The starting design was a 77-residue helical minibinder that lay with its first two helices against a KTSC domain-containing protein from Pseudomonadota. All structures and binding effects described here were predicted by computation, and none were measured.

Target sequence: MKRRRVDSTNITSIGYDERTKILEIEFNSGSTYQYNNVPVSEYIKLINADSVGKHFHQNIKNNYGFKKL

Starting binder sequence: QSARVRRIARIIARFLDTFLDAARDGSSRAFVRRIIREFEKYARRKISSVSSRRERRQLRREARTVRAMMRRILRSQ

This is the structural model for those sequences.
Amino acid sequence: MKRRRVDSTNITSIGYDERTKILEIEFNSGSTYQYNNVPVSEYIKLINADSVGKHFHQNIKNNYGFKKL
Amino acid sequence: QSARVRRIARIIARFLDTFLDAARDGSSRAFVRRIIREFEKYARRKISSVSSRRERRQLRREARTVRAMMRRILRSQ
């Protein structure tokens, strides 16, 4: 999945596949996670958030199924 | 002038970047229309929260310019 770098203390890059609704996040630790069934609106809010890391923690981290890659 | 006003202006510009990146990546018309809709919701909510009438007018002018650019690009496709 193609990812874009973001300005965050915890997140290195974010990708989204609008067809599958999979959100992929590469963390500064080197770990990469895929989050399932993430609505397009949530992705758009995340990448345009004032703080990408804070938005992820508050709205995504514990609200969607995921797998570690 | 304020940190809040500067932050809102920065995010308005970021929405344009998000739109242009999606268009370059060949995203669907539905997806790029959703970026415009989310931008409109953000701008309406955040600009109205700014107490200064002068600063609200300035931010609304900027938001109108960005929205017009996005809609023109979408219509030309």
């Amino acid at each position: 999945m193609k990812r874009r770098r973001v300005d965050s203390t915890n997140i290195t890059s974010i990708g989204y596949d609008e067809r599958t609704k999979i959100l992929e996040i590469e963390f500064n630790s080197g770990s990469t996670y895929q989050y399932n069934n993430v609505p397009v609106s949530e992705y758009i809010k995340l990448i345009n958030a004032d703080s990408v890391g804070k938005h992820f923690h508050q709205n995504i981290k514990n609200n969607y199924g995921f797998k570690k890659l | 002038q304020s940190a809040r006003v500067r932050r809102i202006a920065r995010i308005i510009a970021r929405f344009l970047d998000t739109f242009l990146d999606a268009a370059r990546d060949g995203s669907s018309r539905a997806f790029v229309r959703r970026i415009i809709r989310e931008f409109e919701k953000y701008a309406r909510r955040k600009i109205s929260s700014v107490s200064s009438r002068r600063e609200r007018r300035q931010l609304r002018r900027e938001a109108r310019t960005v929205r017009a650019m996005m809609r023109r690009i979408l219509r030309s496709q």

Binder helix 1 made many of the polar contacts. Its Arg7 and Ile11 met target Asp50, its Arg14, Phe15 and Thr18 gathered around target Asn48, and its Asp21 paired with target Arg4. In the following loop, binder Ser28 hydrogen-bonded to target Glu18. Helix 2 set Phe31, Arg34, Ile35 and Glu38 against the target helix bearing Val40, Ser41, Tyr43 and Ile44.

The first design swapped binder Gln1 to Met, and computed binding was essentially unchanged. Neither residue, at the tip of the chain, kept any lasting contact with the target. The starting design remained the current lead.

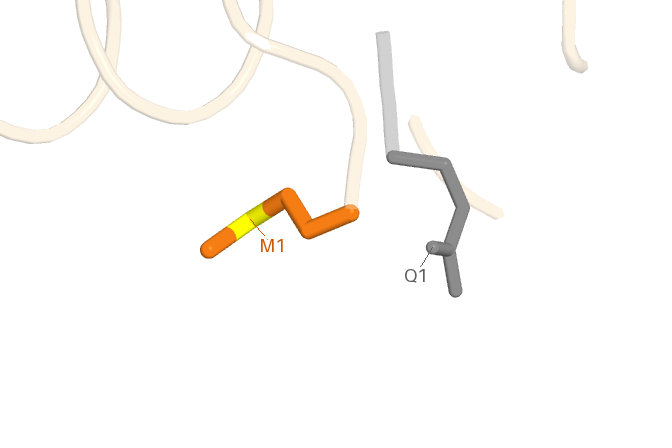
Binder Gln1 to Met, with the old side chain gray and the new one orange; target residues, blue in close-ups, are too distant to appear here. Dashes in these pictures mark polar contacts in a single prediction; the description keeps to bonds found in a majority of the models.

Swapping binder Ser28 to Trp made computed binding fall sharply. The loop serine had hydrogen-bonded to target Glu18 through both backbone and side chain, whereas the variant could not be placed reliably on the target. A bulky indole probably could neither fit this spot nor replace the small hydroxyl.

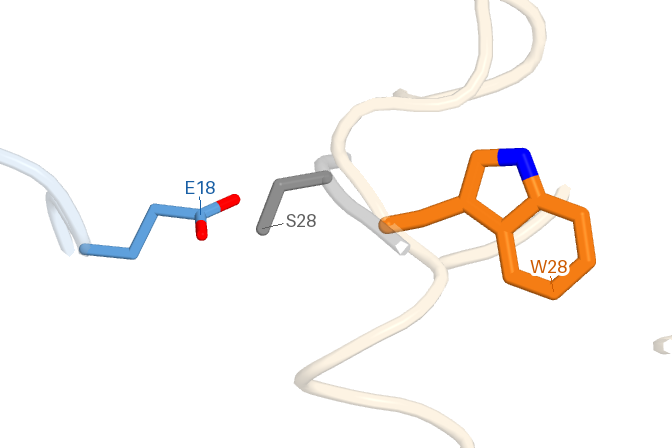
Binder Ser28 to Trp beside target Glu18, with the variant overlaid on the earlier design's pose.

The design with binder Arg34 to Ile was predicted to bind much more tightly. On helix 2, arginine had rested against target Val40 and Ile44, while isoleucine lay against Val40 and Ser41. Binder Phe31 now also reached target Ile44, and binder Glu38 reached target Lys45. A compact hydrophobic residue probably suited this largely nonpolar patch better than a long charged one and let its neighbors settle in. This became the current lead.

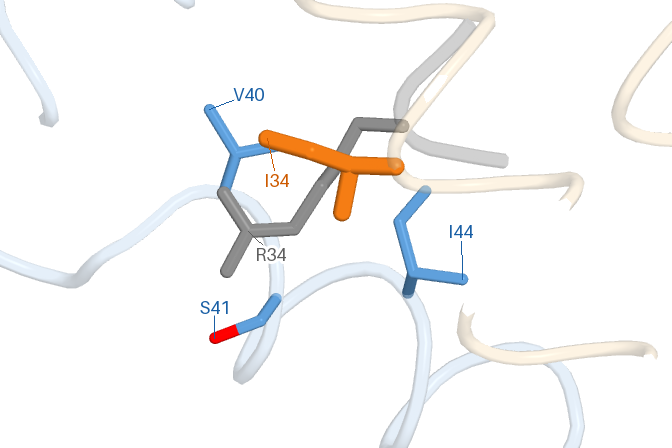
Binder Arg34 to Ile, with target Val40, Ser41 and Ile44.

Next came binder Arg7 to Thr together with Ile34 to Val, and computed binding went up. Valine kept the contacts with target Val40 and Ser41. On helix 1, threonine gave up the salt bridge to target Asp50 and only grazed it, and binder Thr18 lost contact with target Ile47. These contacts did not explain the gain, and neither swap could be credited alone. Both were carried forward in the new lead.

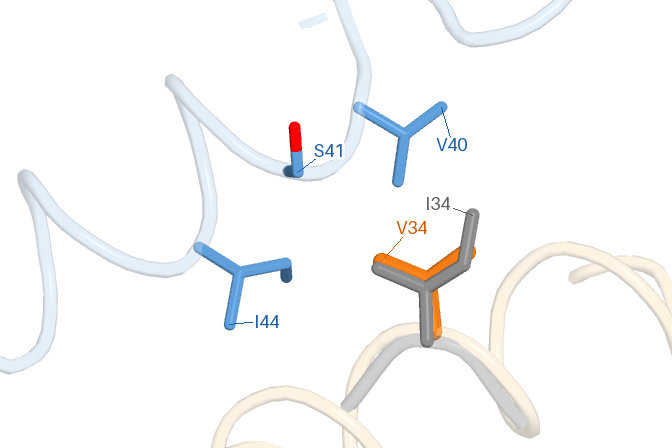
Binder Ile34 to Val, with target Val40, Ser41 and Ile44.

A design combining binder Phe15 to Met and Asp25 to Met, both on helix 1, underperformed badly in silico. Met15 still touched target Asn48 but lacked the backbone hydrogen bond that Phe15 made to it in the current lead. Met25 lost the aspartate's salt bridge to target Lys2, and binder Phe31 slipped off target Ile44. Any of these losses could have contributed.

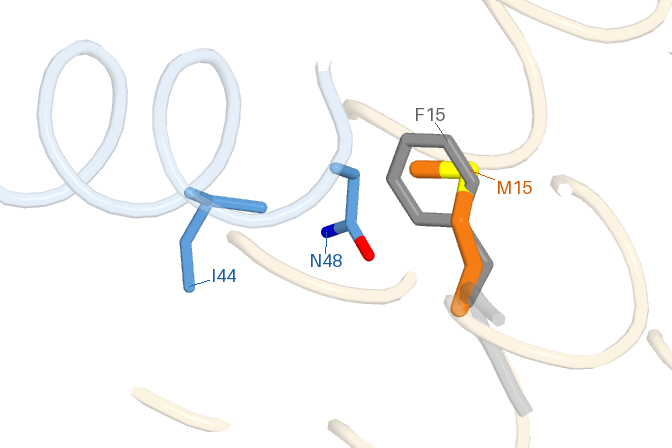
Binder Phe15 to Met, near target Ile44 and Asn48.

Binder Ile11 to Met and Ile35 to Lys were together expected to hurt binding greatly. Ile11 on helix 1 had leaned on target Asp50, and Ile35 on helix 2 on target Ile44. The variant had no dependable bound arrangement. Putting a charge against nonpolar Ile44 was a plausible cause, though the methionine may have shared the blame.

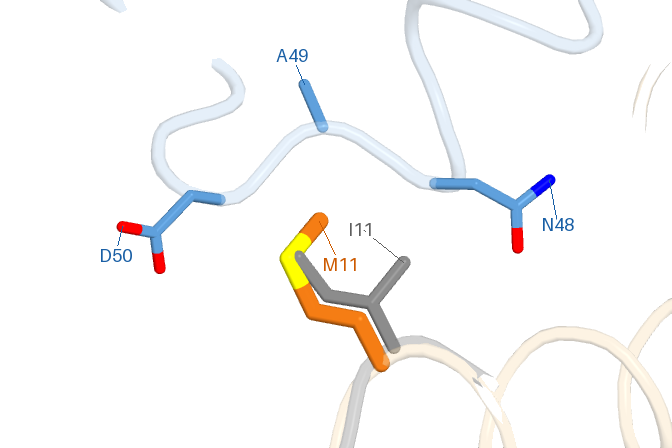
Binder Ile11 to Met, overlaid on the earlier design's pose, with target Asn48, Ala49 and Asp50.

With binder Leu20 swapped to Lys, computed binding held about level. This helix 1 position did not engage the target with either side chain, which probably explained why a new charge was tolerated. The swap was not kept.

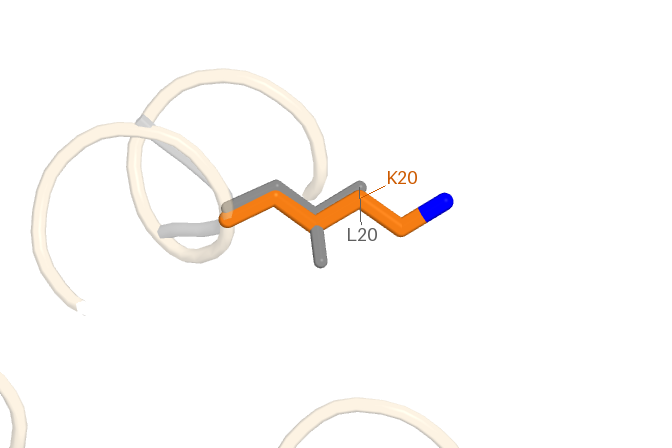
Binder Leu20 to Lys, with no target residue near enough to draw.

Changing binder Phe31 to His gave a design predicted to bind far more weakly. From helix 2, the phenyl ring had nestled among target Tyr16, Glu18, Val40, Tyr43 and Ile44. Histidine added a hydrogen bond to Glu18 but lost Tyr16 and Ile44. Elsewhere, binder Glu38 left target Ser41, and binder Lys46 paired with target Asp50. The new polar contacts apparently did not make up for poorer hydrophobic packing.

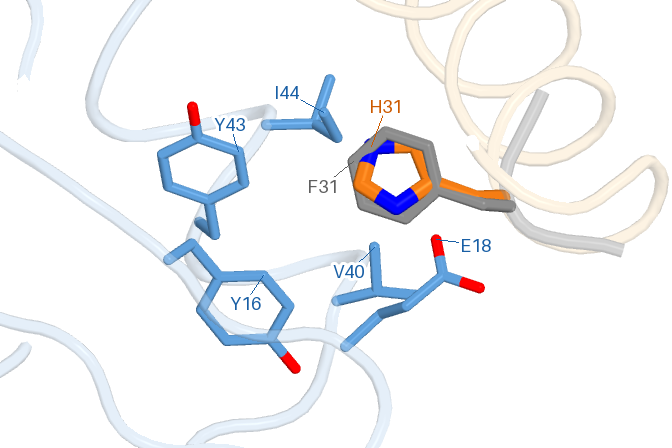
Binder Phe31 to His, among target Tyr16, Glu18, Val40, Tyr43 and Ile44.

When binder Phe15 to His was paired with Phe31 to Tyr, computed binding dropped steeply. His15 stayed against target Asn48 without the backbone hydrogen bond, and Tyr31 no longer reached target Tyr43 or Ile44. Binder Thr18 regained target Ile47, but the bridge from binder Asp25 to target Lys2 broke. The added hydroxyl may have displaced the ring at position 31, although its effect was not isolated.

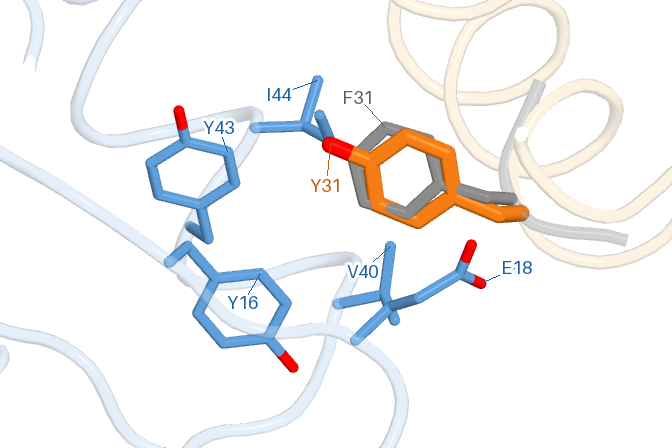
Binder Phe31 to Tyr, among target Tyr16, Glu18, Val40, Tyr43 and Ile44.

The design carrying binder Thr18 to Trp and Phe31 to Gly underperformed the current lead by a wide margin in silico. No trustworthy pose emerged. Glycine removed the ring that had spanned the target's hydrophobic patch, and tryptophan put a large group where threonine had hydrogen-bonded to target Asn48. Either change could have unseated the binder.

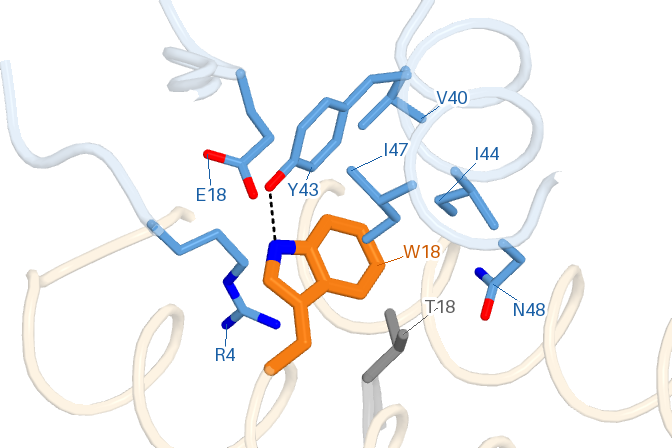
Binder Thr18 to Trp, with target residues including Arg4, Ile44, Ile47 and Asn48.

Two helix 1 swaps, binder Arg10 to Tyr and Arg14 to Tyr, sent computed binding far down. Arg10 had formed a salt bridge with target Asp50, while Tyr10 found no regular partner. Arg14 had lain against target Asn48 and hydrogen-bonded to the backbone of target Ala49, while Tyr14 bonded to and rested on target Arg4. New contacts joined binder Ile11, Thr18 and Tyr42 to target Asn48, Arg4 and Asp50, respectively, but they seemed a poor substitute for the arginines' hold on the acidic loop.

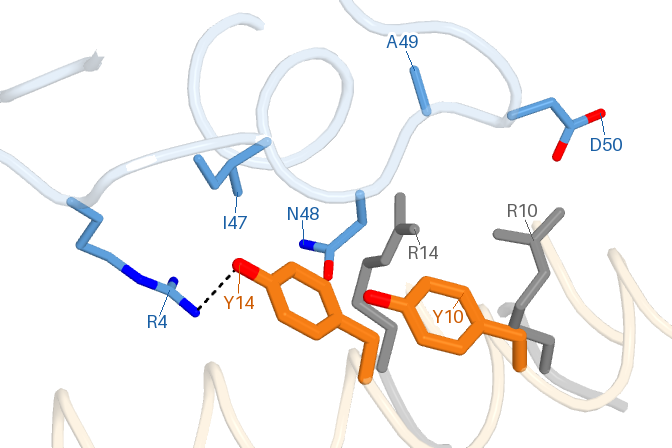
Binder Arg14 to Tyr and Arg10 to Tyr, with target Arg4, Ile47, Asn48, Ala49 and Asp50.

Binder Phe31 to Leu with Arg37 to Glu was predicted to bind more weakly. Leucine kept target Glu18 and Val40 but missed Tyr16, Tyr43 and Ile44, suggesting that hydrophobicity without a broad ring was not enough. Farther along helix 2, Glu37 lost the arginine's faint contact with target Ser41. Binder Glu38 also left Ser41, and binder Lys46 gained a salt bridge to target Asp50.

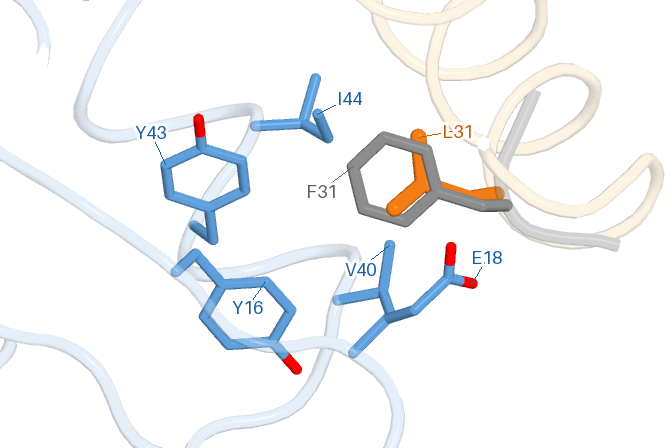
Binder Phe31 to Leu, among target Tyr16, Glu18, Val40, Tyr43 and Ile44.

A design with binder Phe15 to Tyr and Arg37 to Ala roughly matched the current lead in silico. Tyrosine preserved both the packing and the backbone hydrogen bond with target Asn48, as might be expected of a similar ring. Alanine gave up only a glancing contact with target Ser41. Neither swap was carried forward.

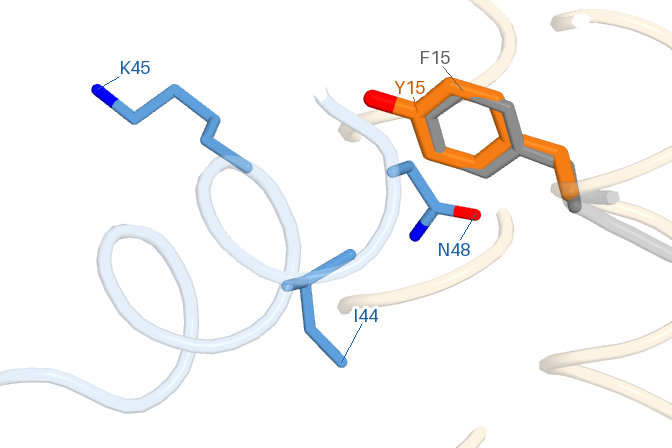
Binder Phe15 to Tyr, near target Ile44, Lys45 and Asn48.

The single swap of binder Arg14 to Ile was expected to hurt binding severely. Isoleucine still touched target Asn48, but its side chain could not donate a hydrogen bond to the backbone of target Ala49. Binder Thr18 picked up target Ile47, and binder Tyr42 and Lys46 picked up target Asp50. As with tyrosine at this position, the lost backbone bond was the likely cost.

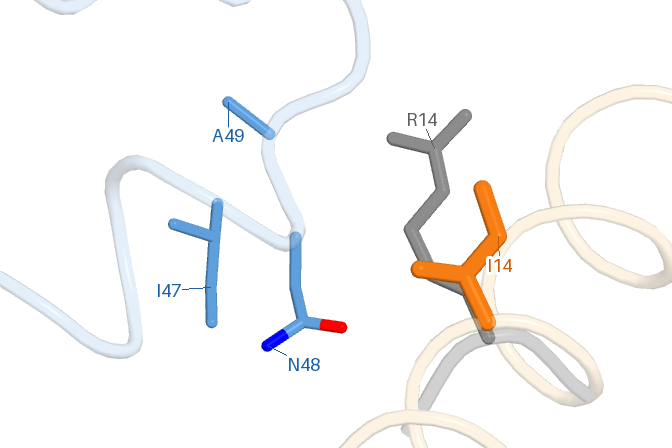
Binder Arg14 to Ile, with target Ile47, Asn48 and Ala49.

Binder Phe31 to His appeared again, now with Glu62 to Leu, and computed binding went down. Histidine once more hydrogen-bonded to target Glu18 while losing target Tyr16 and Ile44. Position 62, on helix 3, had no persistent target contact before or after. The decline was milder than with His31 alone, for reasons the contacts did not make clear.

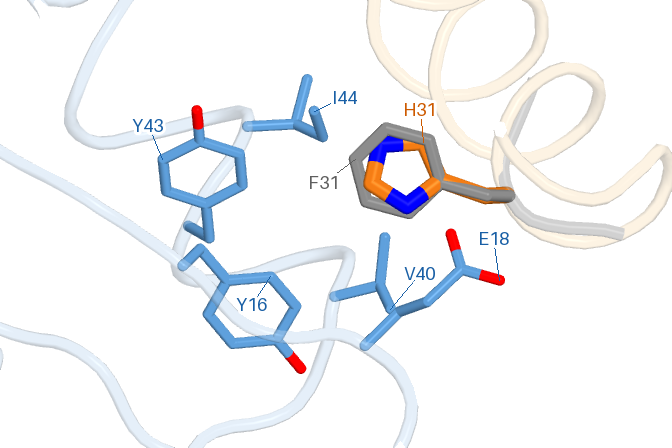
Binder Phe31 to His, with target Tyr16, Glu18, Val40, Tyr43 and Ile44 around it.

Combining binder Ile11 to Val with Glu38 to Asp produced a design predicted to bind much more weakly. Ile11 had touched target Asp50, and Glu38 had stretched along target Ser41, Ile44 and Lys45. The variant's position on the target was uncertain. Each swap kept the chemistry but removed a carbon, so reach may have mattered at one or both sites.

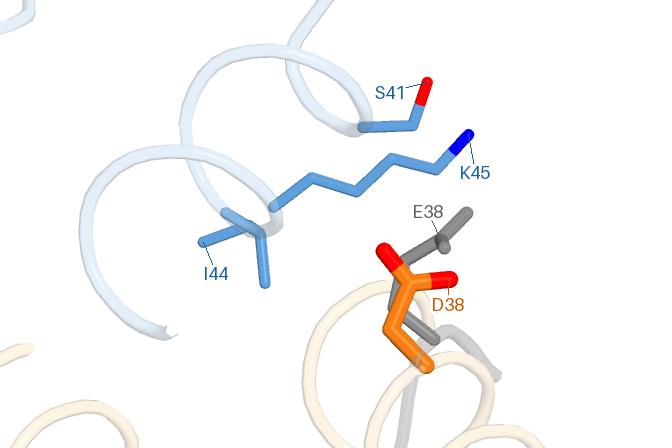
Binder Glu38 to Asp, with target Ser41, Ile44 and Lys45.

Binder Phe15 to His plus Ser27 to Asn underperformed heavily in silico. Phe15 had held target Asn48, while Ser27 in the loop had only brushed target Glu18. The variant gave no reliable pose from which to read new contacts. Both designs containing His15 fared poorly, which cast suspicion on it, but it was never tested alone.

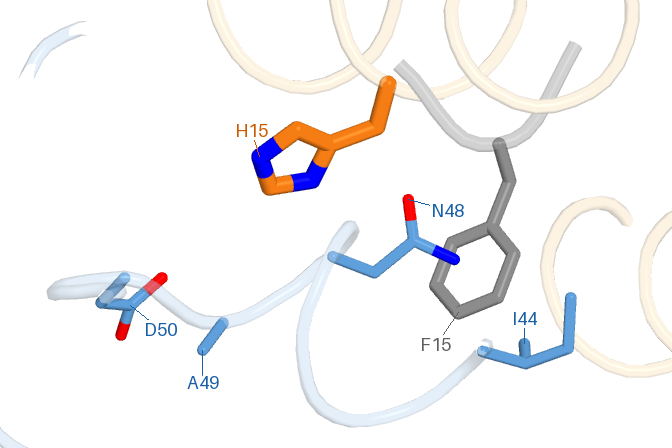
Binder Phe15 to His, with target Ile44, Asn48, Ala49 and Asp50.

Swapping binder Arg37 to Lys made little difference to computed binding. Lysine kept the positive charge and dropped the marginal contact with target Ser41, which seemed to contribute little. The current lead stayed as it was.

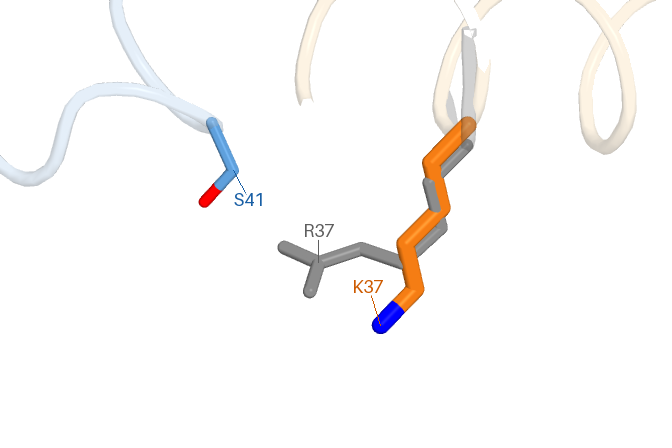
Binder Arg37 to Lys, beside target Ser41.

The design with binder Asp21 to Asn and Ser27 to Arg was predicted to bind more tightly. Where serine had skimmed target Glu18, arginine formed a salt bridge with it and hydrogen-bonded to the backbone of target Tyr16. On helix 1, Asn21 rested against target Arg4 in place of the earlier salt bridge. The arginine's length and charge offered a plausible explanation, but the swaps were not separated. Both went into the new lead.

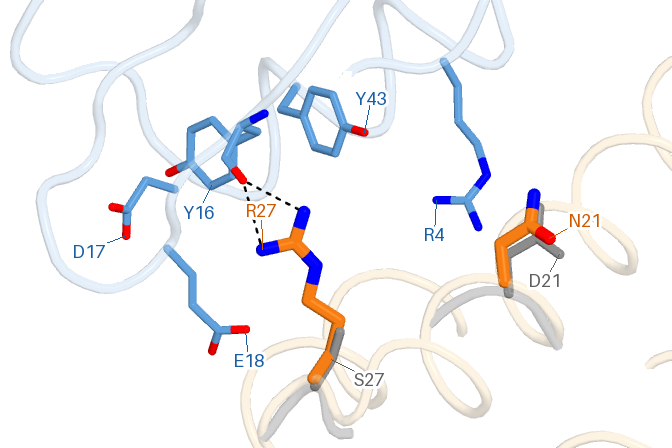
Binder Ser27 to Arg and Asp21 to Asn, with target Arg4, Tyr16, Asp17, Glu18 and Tyr43.

That design was the best overall and far outperformed the start in silico, with a confidently modelled interface. Its net changes were Arg7 to Thr, Asp21 to Asn, Ser27 to Arg and Arg34 to Val.

Final binder sequence: QSARVRTIARIIARFLDTFLNAARDGRSRAFVRVIIREFEKYARRKISSVSSRRERRQLRREARTVRAMMRRILRSQ

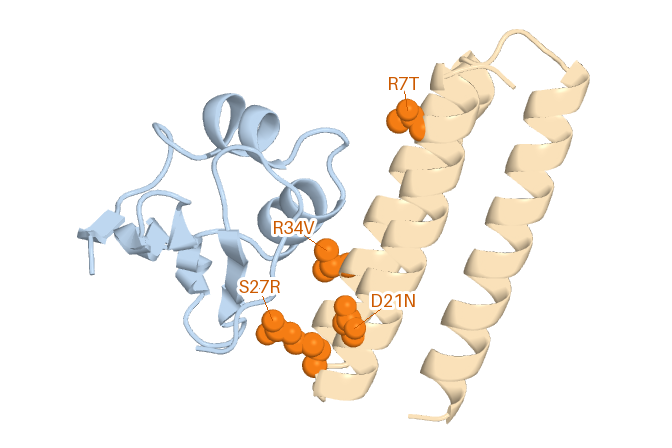
The whole final complex, with the target pale blue, the binder pale orange and the side chains that differ from the start as orange spheres.

Against this target, the predictions favored a hydrophobic center on binder helix 2. Phe31 covered target Tyr16, Val40, Tyr43 and Ile44, and every design that replaced it did worse. A compact branched residue at binder position 34, Ile or Val, suited target Val40, while binder Ile35 and Glu38 lay over target Ile44.

Around that center, the predictions favored well-placed polar groups. Binder Arg14 reached the backbone of target Ala49, binder Thr18 and a Phe or Tyr at position 15 met target Asn48, and binder Arg10 and Ile11 met target Asp50. At the other end, the best design held target Glu18 with a long Arg27 and a small Ser28, and paired its Asp25 with target Lys2 and Arg4.

The clearest things to avoid in the binder were bulk at position 28, histidine at 31, arginine at 34 and loss of the arginine at 14. Paired swaps also argued, less firmly, against a charge at 35 and shorter side chains at 11 and 38. Binder positions 1, 20 and 37 mattered little in the single swaps tried.